Shaping an antibody against a DUF5605 domain-containing protein

A loop valine, touched by both antibody chains, sits at the center of our site on the target, a DUF5605 domain-containing protein from Actinomycetes. Every structure here, and every gain or loss in binding, is computed rather than measured.

The target: MPDGRIDPLPSDWDAPWGGSGGVQLVYFGFNRPRFRTIVRDPADEWIVDVVDTWGMTVTRVPGVFSGSFRVELPARQFMAIRLTKVLS

The starting antibody Fv: VH: EVQLVESGGGVVQPGGSLRLSCAASGFTFSDYHMHWVRQAPGKGLEWVSVILAGSGETYYADSVKGRFSISRDDSKNSLYLQMNSLRTEDTALYYCAKAKKYKDSSGSVNWYVMDVWGQGTTVTVSS VL: QSVLTQPPSASGTPGQRVTISCSGSSSNIGSYPVNWYQQLPGTAPKLLIYSNNKRPSGVPDRFSGSKSGTSASLAISGLQSEDEADYYCAADSEPFITVFGGGTKLTVL

Predicted structure:
Amino acid sequence: MPDGRIDPLPSDWDAPWGGSGGVQLVYFGFNRPRFRTIVRDPADEWIVDVVDTWGMTVTRVPGVFSGSFRVELPARQFMAIRLTKVLS
Amino acid sequence: EVQLVESGGGVVQPGGSLRLSCAASGFTFSDYHMHWVRQAPGKGLEWVSVILAGSGETYYADSVKGRFSISRDDSKNSLYLQMNSLRTEDTALYYCAKAKKYKDSSGSVNWYVMDVWGQGTTVTVSS
Amino acid sequence: QSVLTQPPSASGTPGQRVTISCSGSSSNIGSYPVNWYQQLPGTAPKLLIYSNNKRPSGVPDRFSGSKSGTSASLAISGLQSEDEADYYCAADSEPFITVFGGGTKLTVL
């Protein structure tokens, strides 16, 4: 399966990241994912953005997400998912 | 029974300030996002602001951003709206409203709706 | 100007079915669930329909909602005189940020 599961990291030190606090950024580099499944503590709630770092766009995925959720991606290189925590 | 009671409305001159309060009862106030919505005389509903449970993050309509400040005191089951630099177009009946959370069929997306409203408090801004 | 577009008025006679439209965009109705509020004269708004087509407890089943694309509709069947009210559609446009329609005044003739 080309879809990777993205679990919470053991510490912020290991994140493929450019953020802190309640914001996480997951960068896929040269991969062309069609989707990624995010797994977080079901008690937390997240706003989800799809970031096209090459095209310099940020697209909000509608809704507020918790637990295990699938994020659709456009199968292009240099994509990221930005997660912003809004409830903990 | 869930109840929301607004107070603190009145008559002020342009440039003045008012602080509205909303007293909540019948539910665990600290668990719920809370909104202010206003209605100018003879006009429709206009969303004003929300404050989130837990994080306390706030969002505002562009028309009030920088002038209004929403806050909550969970120990007093109370919601507040500090209104500064008031303008005549801020004249309205101000409602507080409680958000209800529900999930879609997937179970992973949360949606919100204002399920209980107070009766409102009137703010009049006139010279 | 309201973000969502509703007709300013609608009318019907008792027993008839009336519909009230609500038009938005991909950023609101196209992406977020539609809610409907009823405001009886001199009263606070009351939640009538949520999640496009669901009724809270206590709302009669003659009220129904639907959504297609960037438009939504409220239908009232078996119209009664107590249905005379203002009706507002609403949807979020971003998480936690709500936009309303301009409201429709329903007159029961």

Numbering runs sequentially along each chain. Heavy CDR-H3 makes backbone hydrogen bonds with that valine, target Val64, and with target Ser66, while light CDR-L1 and CDR-L3 cover neighboring residues. We compare each design with the template, meaning the best design so far.

1. We begin with heavy S55G and light F96R. Heavy Ser55 in CDR-H2 grazes target Val86, while light Phe96 in CDR-L3 rests against target Val64 and Val86. Would you expect this design to bind more or less avidly than the template? Far less avidly, by prediction. No reliable binding pose emerges. A charged arginine probably suits those valines poorly, although the glycine may share the blame.

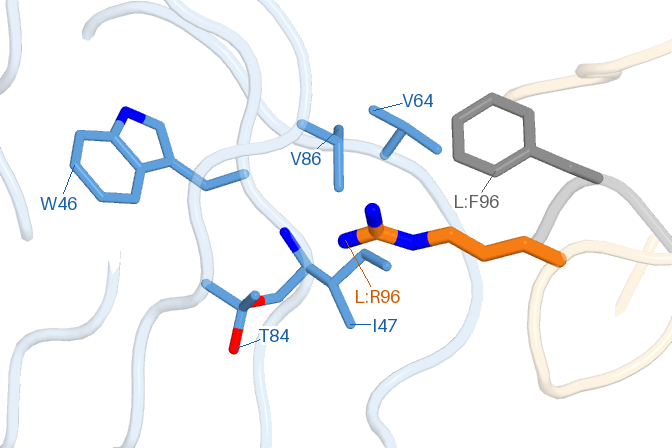
Light F96R laid onto the template's pose near target Ile47, Val64 and Val86, with the old side chain gray, the new one orange and the target's residues blue. Only one of the repeated predictions is pictured each time, with dashes for its possible hydrogen bonds; some don't hold up in repeat predictions, and the text doesn't count them.

2. Next come heavy K103W and N110Y in CDR-H3. Heavy Lys103 hydrogen-bonds to target Ser66; heavy Asn110 bonds to target Glu45 and lies against Val64, backbone paired with backbone. Where does this design land relative to the template? Far below it, with no trustworthy predicted pose. Bulky rings may be unable to replace those polar contacts, but we cannot separate the two changes.

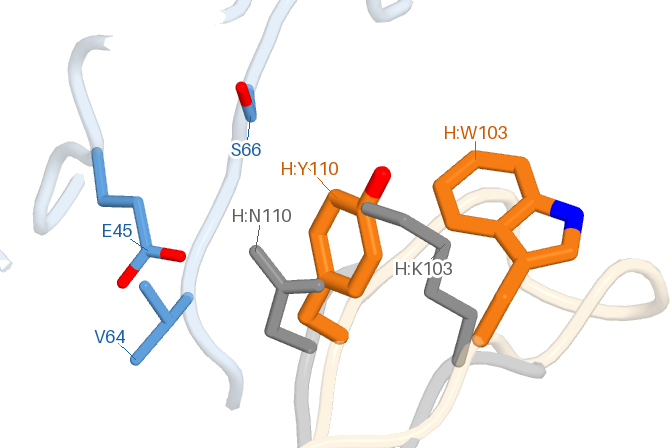
Heavy N110Y and K103W with target Glu45, Val64 and Ser66.

3. Now take heavy N110G and Y112H. Both original residues hydrogen-bond to target Glu45 and touch Val64. What happens to predicted binding strength? It falls sharply, and the complex becomes uncertain. Glycine has no side chain and histidine has less reach than tyrosine, so the hold on target Glu45 plausibly suffers.

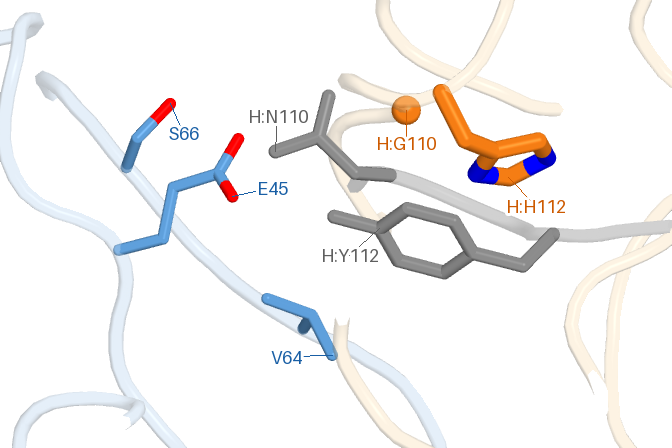
Heavy N110G and Y112H with target Glu45, Val64 and Ser66.

4. Consider heavy E57P and S108V. Heavy Glu57 in CDR-H2 brushes target Val86; heavy Ser108 pairs with the backbone of target Ser66 and touches Phe69. Does the design gain or lose modelled affinity? It loses a great deal, and cannot be placed reliably. Proline may distort its loop, or valine may crowd a spot that fits serine.

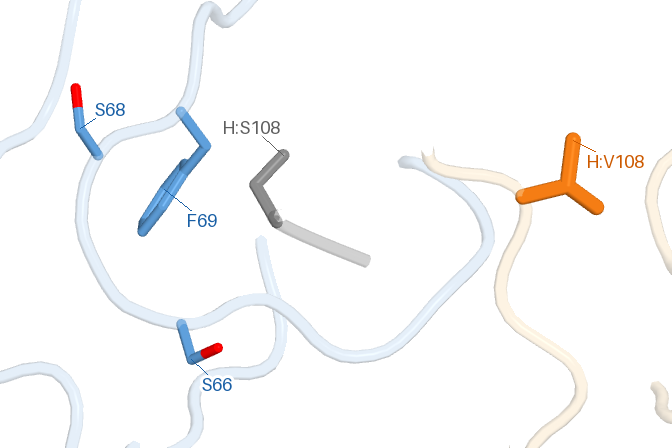
Heavy S108V laid onto the template's pose near target Ser66, Ser68 and Phe69.

5. Here the changes are heavy L52Y and V109P. Heavy Leu52 just reaches target Val86, and heavy Val109 lies against target Gly63 and Phe65. Is predicted binding tighter or weaker? Much weaker, without a dependable pose. Proline might disturb the backbone pairing on either side of it, though the larger tyrosine could also interfere.

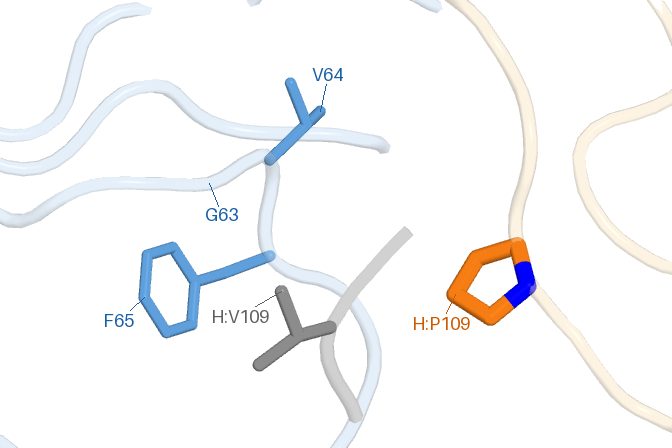
Heavy V109P laid onto the template's pose near target Gly63, Val64 and Phe65.

6. Heavy G54S and E57L alter CDR-H2 residues that only skim target Leu87 and Val86, respectively. Where does the prediction put this design? Above the template, so both changes carry forward. Heavy Leu57 now packs against target Val86, while heavy Ser54 still hardly meets Leu87. Heavy Asn110 also trades its hydrogen bond to target Glu45 for another to the Val64 backbone. Leucine is probably a better neighbor for valine than glutamate is, but neither change is tested alone.

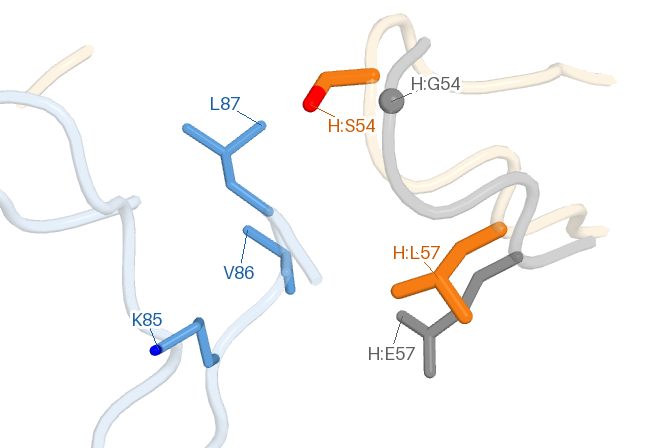
Heavy E57L and G54S with target Lys85, Val86 and Leu87.

7. Light P95E replaces a CDR-L3 proline that leans on target Ile47. How does computed binding strength respond? It drops steeply, and the template stays. With no reliable pose, we have no contacts to explain why; this template may depend on the proline's stiffness.

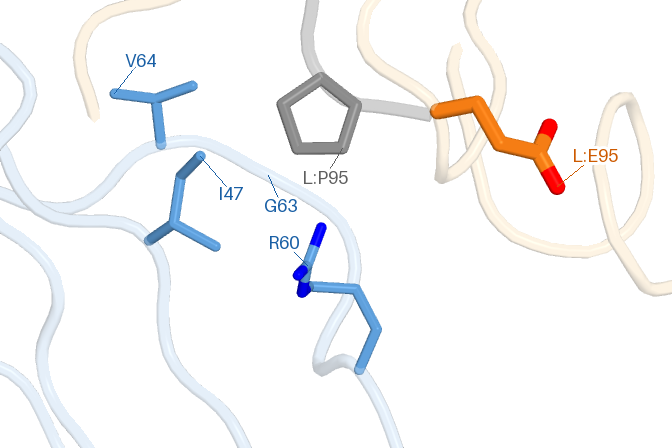
Light P95E laid onto the template's pose near target Ile47, Arg60, Gly63 and Val64.

8. Take heavy L57Y with light S31K. Heavy Leu57 touches target Val86, and light Ser31 in CDR-L1 touches target Pro62. Is predicted affinity gained or lost? It is lost. Both new residues keep those partners, and heavy Ser55 even settles against target Val86, so the contacts do not explain the decline.

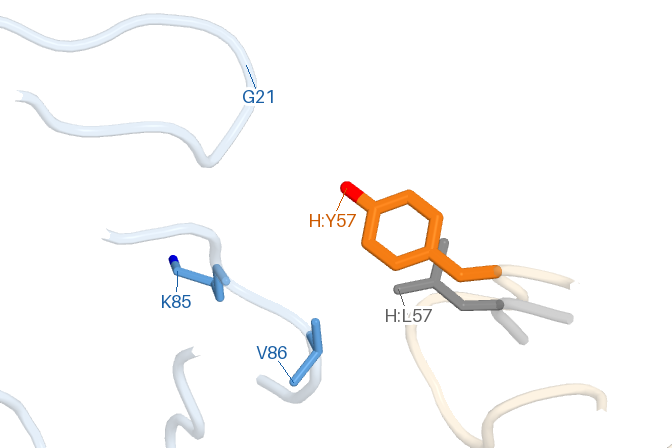
Heavy L57Y with target Gly21, Lys85 and Val86.

9. Heavy S108T adds just a methyl group to the serine resting on target Phe69. Should we expect more avid or less avid binding? Far less avid, the prediction says, with no convincing pose. Threonine, like the valine tried earlier, branches next to the backbone, which suggests that this position has little room for branching.

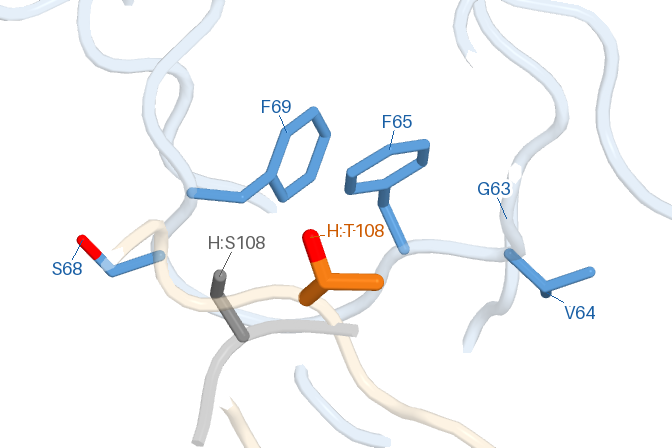
Heavy S108T with target Phe65, Ser68 and Phe69.

10. Now try heavy N110Q and Y112I. In this template, heavy Asn110 hydrogen-bonds to target Ser66 and the Val64 backbone, heavy Tyr112 bonds to target Glu45, and both press against Val64. Where does the design land? Far below the template, its predicted placement unresolved. Glutamine may be too long for asparagine's bonds, and isoleucine lacks tyrosine's hydroxyl; either could account for the loss.

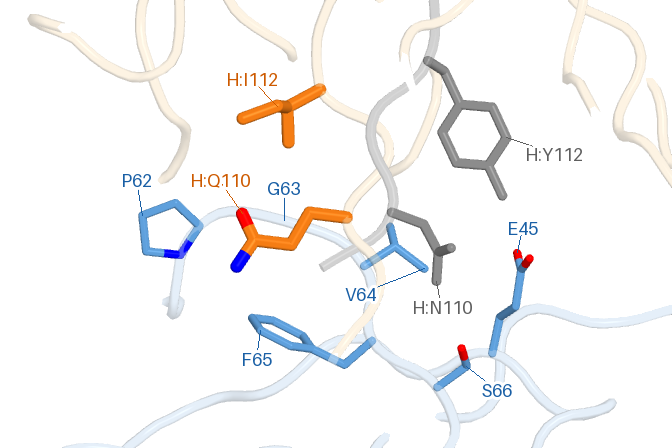
Heavy N110Q and Y112I with target Glu45, Val64 and Ser66.

11. Heavy V109T swaps a methyl for a hydroxyl in the residue touching target Gly63 and Phe65. What is the impact on predicted binding strength? It increases, and this design becomes the template. Heavy Thr109 stays against target Phe65 but leaves Gly63, so no added contact explains the gain. Perhaps threonine preserves the extended backbone that valine favors while sitting more comfortably beside water.

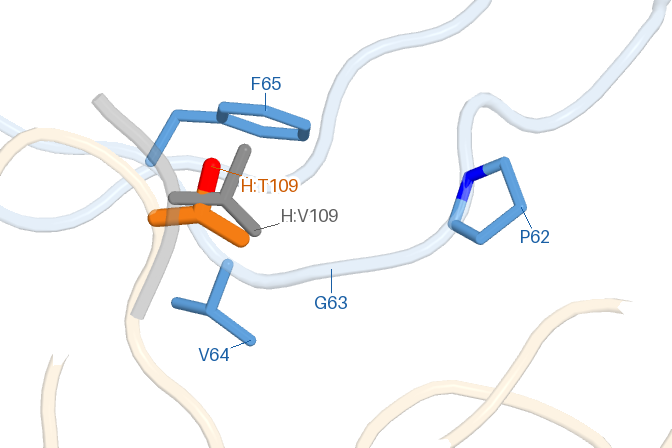
Heavy V109T with target Pro62, Gly63, Val64 and Phe65.

12. Light P95W puts a large ring where proline now meets target Ile47 and Arg60. Does modelled affinity rise or fall? It falls, so the template stands. Tryptophan keeps both partners, and the heavy chain adds packing against target Leu87 and Gly63. However, light Glu94 loses its salt bridge to target Arg60 and merely touches it, a cost that probably outweighs the extra packing.

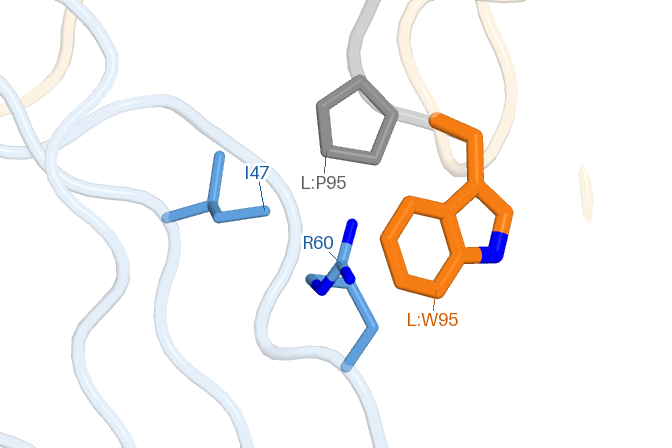
Light P95W with target Ile47 and Arg60, the old binder laid onto the new pose.

13. We return to light P95E, again replacing the proline against target Ile47 and Arg60. Does this design bind more or less avidly than the current template? More avidly, by prediction, and the change is kept. Light Glu95 retains both partners, forms a salt bridge with target Arg60, reaches Gly63 and Val64, and hydrogen-bonds to the Gly63 backbone. Heavy Thr109 also meets target Gly63. Charge pairing probably helps, but cannot be the whole story: design 7 differs only in lacking heavy V109T, so the effect appears to depend on context.

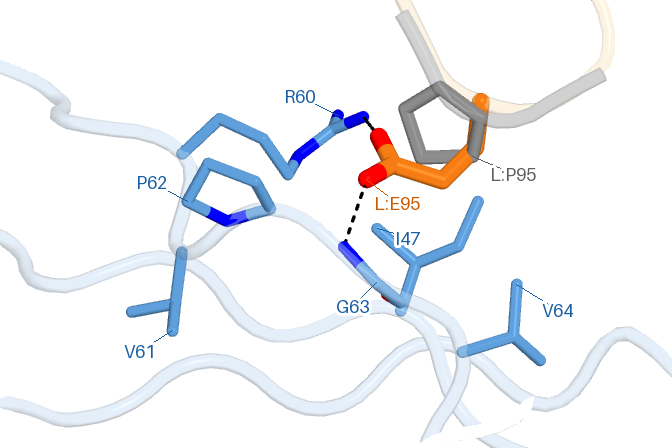
Light P95E with target Ile47, Arg60, Gly63 and Val64.

14. Heavy N110Y now comes alone, replacing the asparagine bonded to target Val64 and Ser66. Is it predicted above or below the template? Below, so asparagine stays. Tyrosine keeps the backbone pairing and lies against target Glu45 and Val64, but loses the other hydrogen bonds. Packing grows around target Val86 and Pro62, while heavy Ser108 leaves target Phe69, light Glu95 leaves Val64, and light Glu94 loses its salt bridge. Again, added packing seems a poor trade for polar bonds.

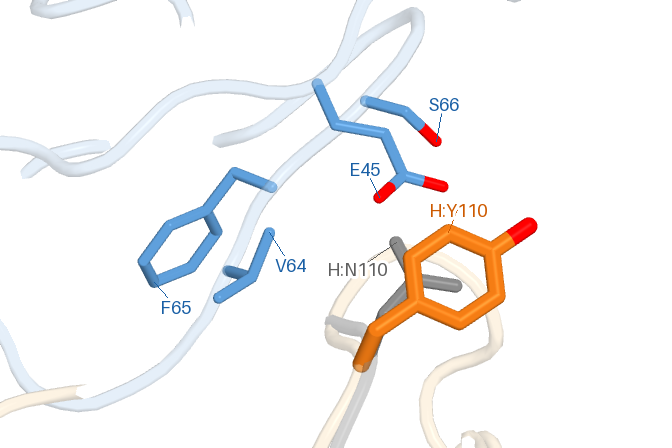
Heavy N110Y with target Glu45, Val64, Phe65 and Ser66.

15. Consider heavy A53R with light S31A. Heavy Ala53 in CDR-H2 scarcely reaches target Leu87, and light Ser31 rests on target Pro62. What happens to computed binding strength? It increases, and both changes are kept. Heavy Arg53 packs against target Leu87, perhaps through its long hydrocarbon stem, while light Ala31 offers Pro62 a small nonpolar neighbor. Either or both could supply the gain.

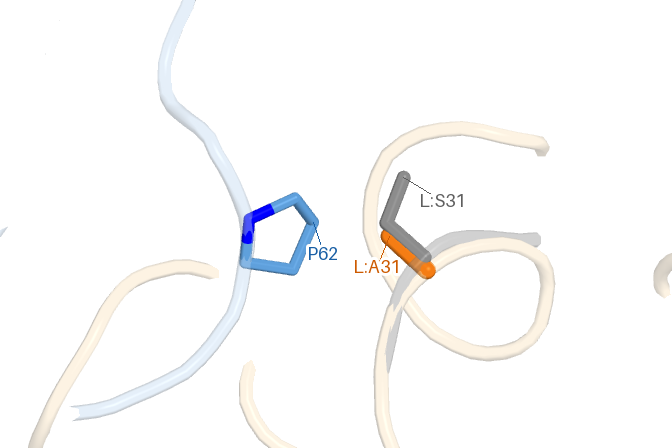
Light S31A with target Pro62.

Design 15 is the best overall, predicted to bind far better than the start and with a confidently modelled interface. It carries heavy A53R, G54S, E57L and V109T, with light S31A and P95E.

Its sequence: VH: EVQLVESGGGVVQPGGSLRLSCAASGFTFSDYHMHWVRQAPGKGLEWVSVILRSSGLTYYADSVKGRFSISRDDSKNSLYLQMNSLRTEDTALYYCAKAKKYKDSSGSTNWYVMDVWGQGTTVTVSS VL: QSVLTQPPSASGTPGQRVTISCSGSSSNIGAYPVNWYQQLPGTAPKLLIYSNNKRPSGVPDRFSGSKSGTSASLAISGLQSEDEADYYCAADSEEFITVFGGGTKLTVL

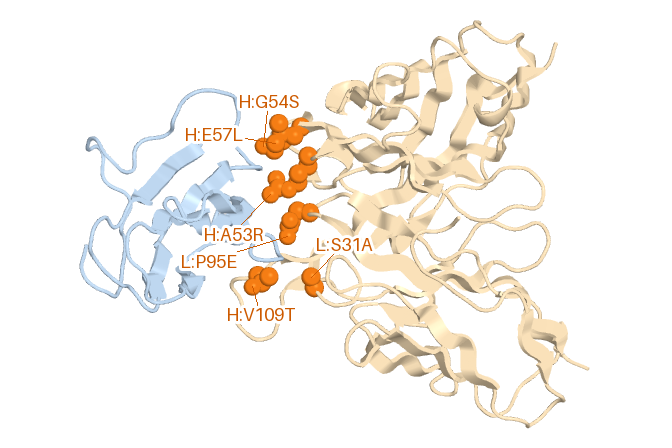
The whole final complex, with the target pale blue, the binder pale orange and side chains that differ from the start as orange spheres.

So what does this target want? Along target Gly63 to Ser66, the predictions favor a closely fitted heavy CDR-H3: small Ser108, Thr109 beside target Phe65, and hydrogen-bonding Asn110. Heavy Lys101 and Tyr112 give target Glu45 a positive charge and a hydroxyl. Target Arg60 is best served by acidic light Glu94 and Glu95, the latter favored only with heavy Thr109 present. The target's nonpolar residues take hydrocarbon surfaces: light Phe96 on Val64 and Val86, heavy Leu57 on Val86, probably the stem of heavy Arg53 on Leu87, and heavy Trp111 with light Ala31 and Tyr32 around Pro62.

The predictions disfavor branching at heavy 108 and large rings at heavy 110 or light 95. Less certainly, since these changes come in pairs, they also argue against proline at heavy 57 or 109, a charge at light 96, and replacing heavy Tyr112.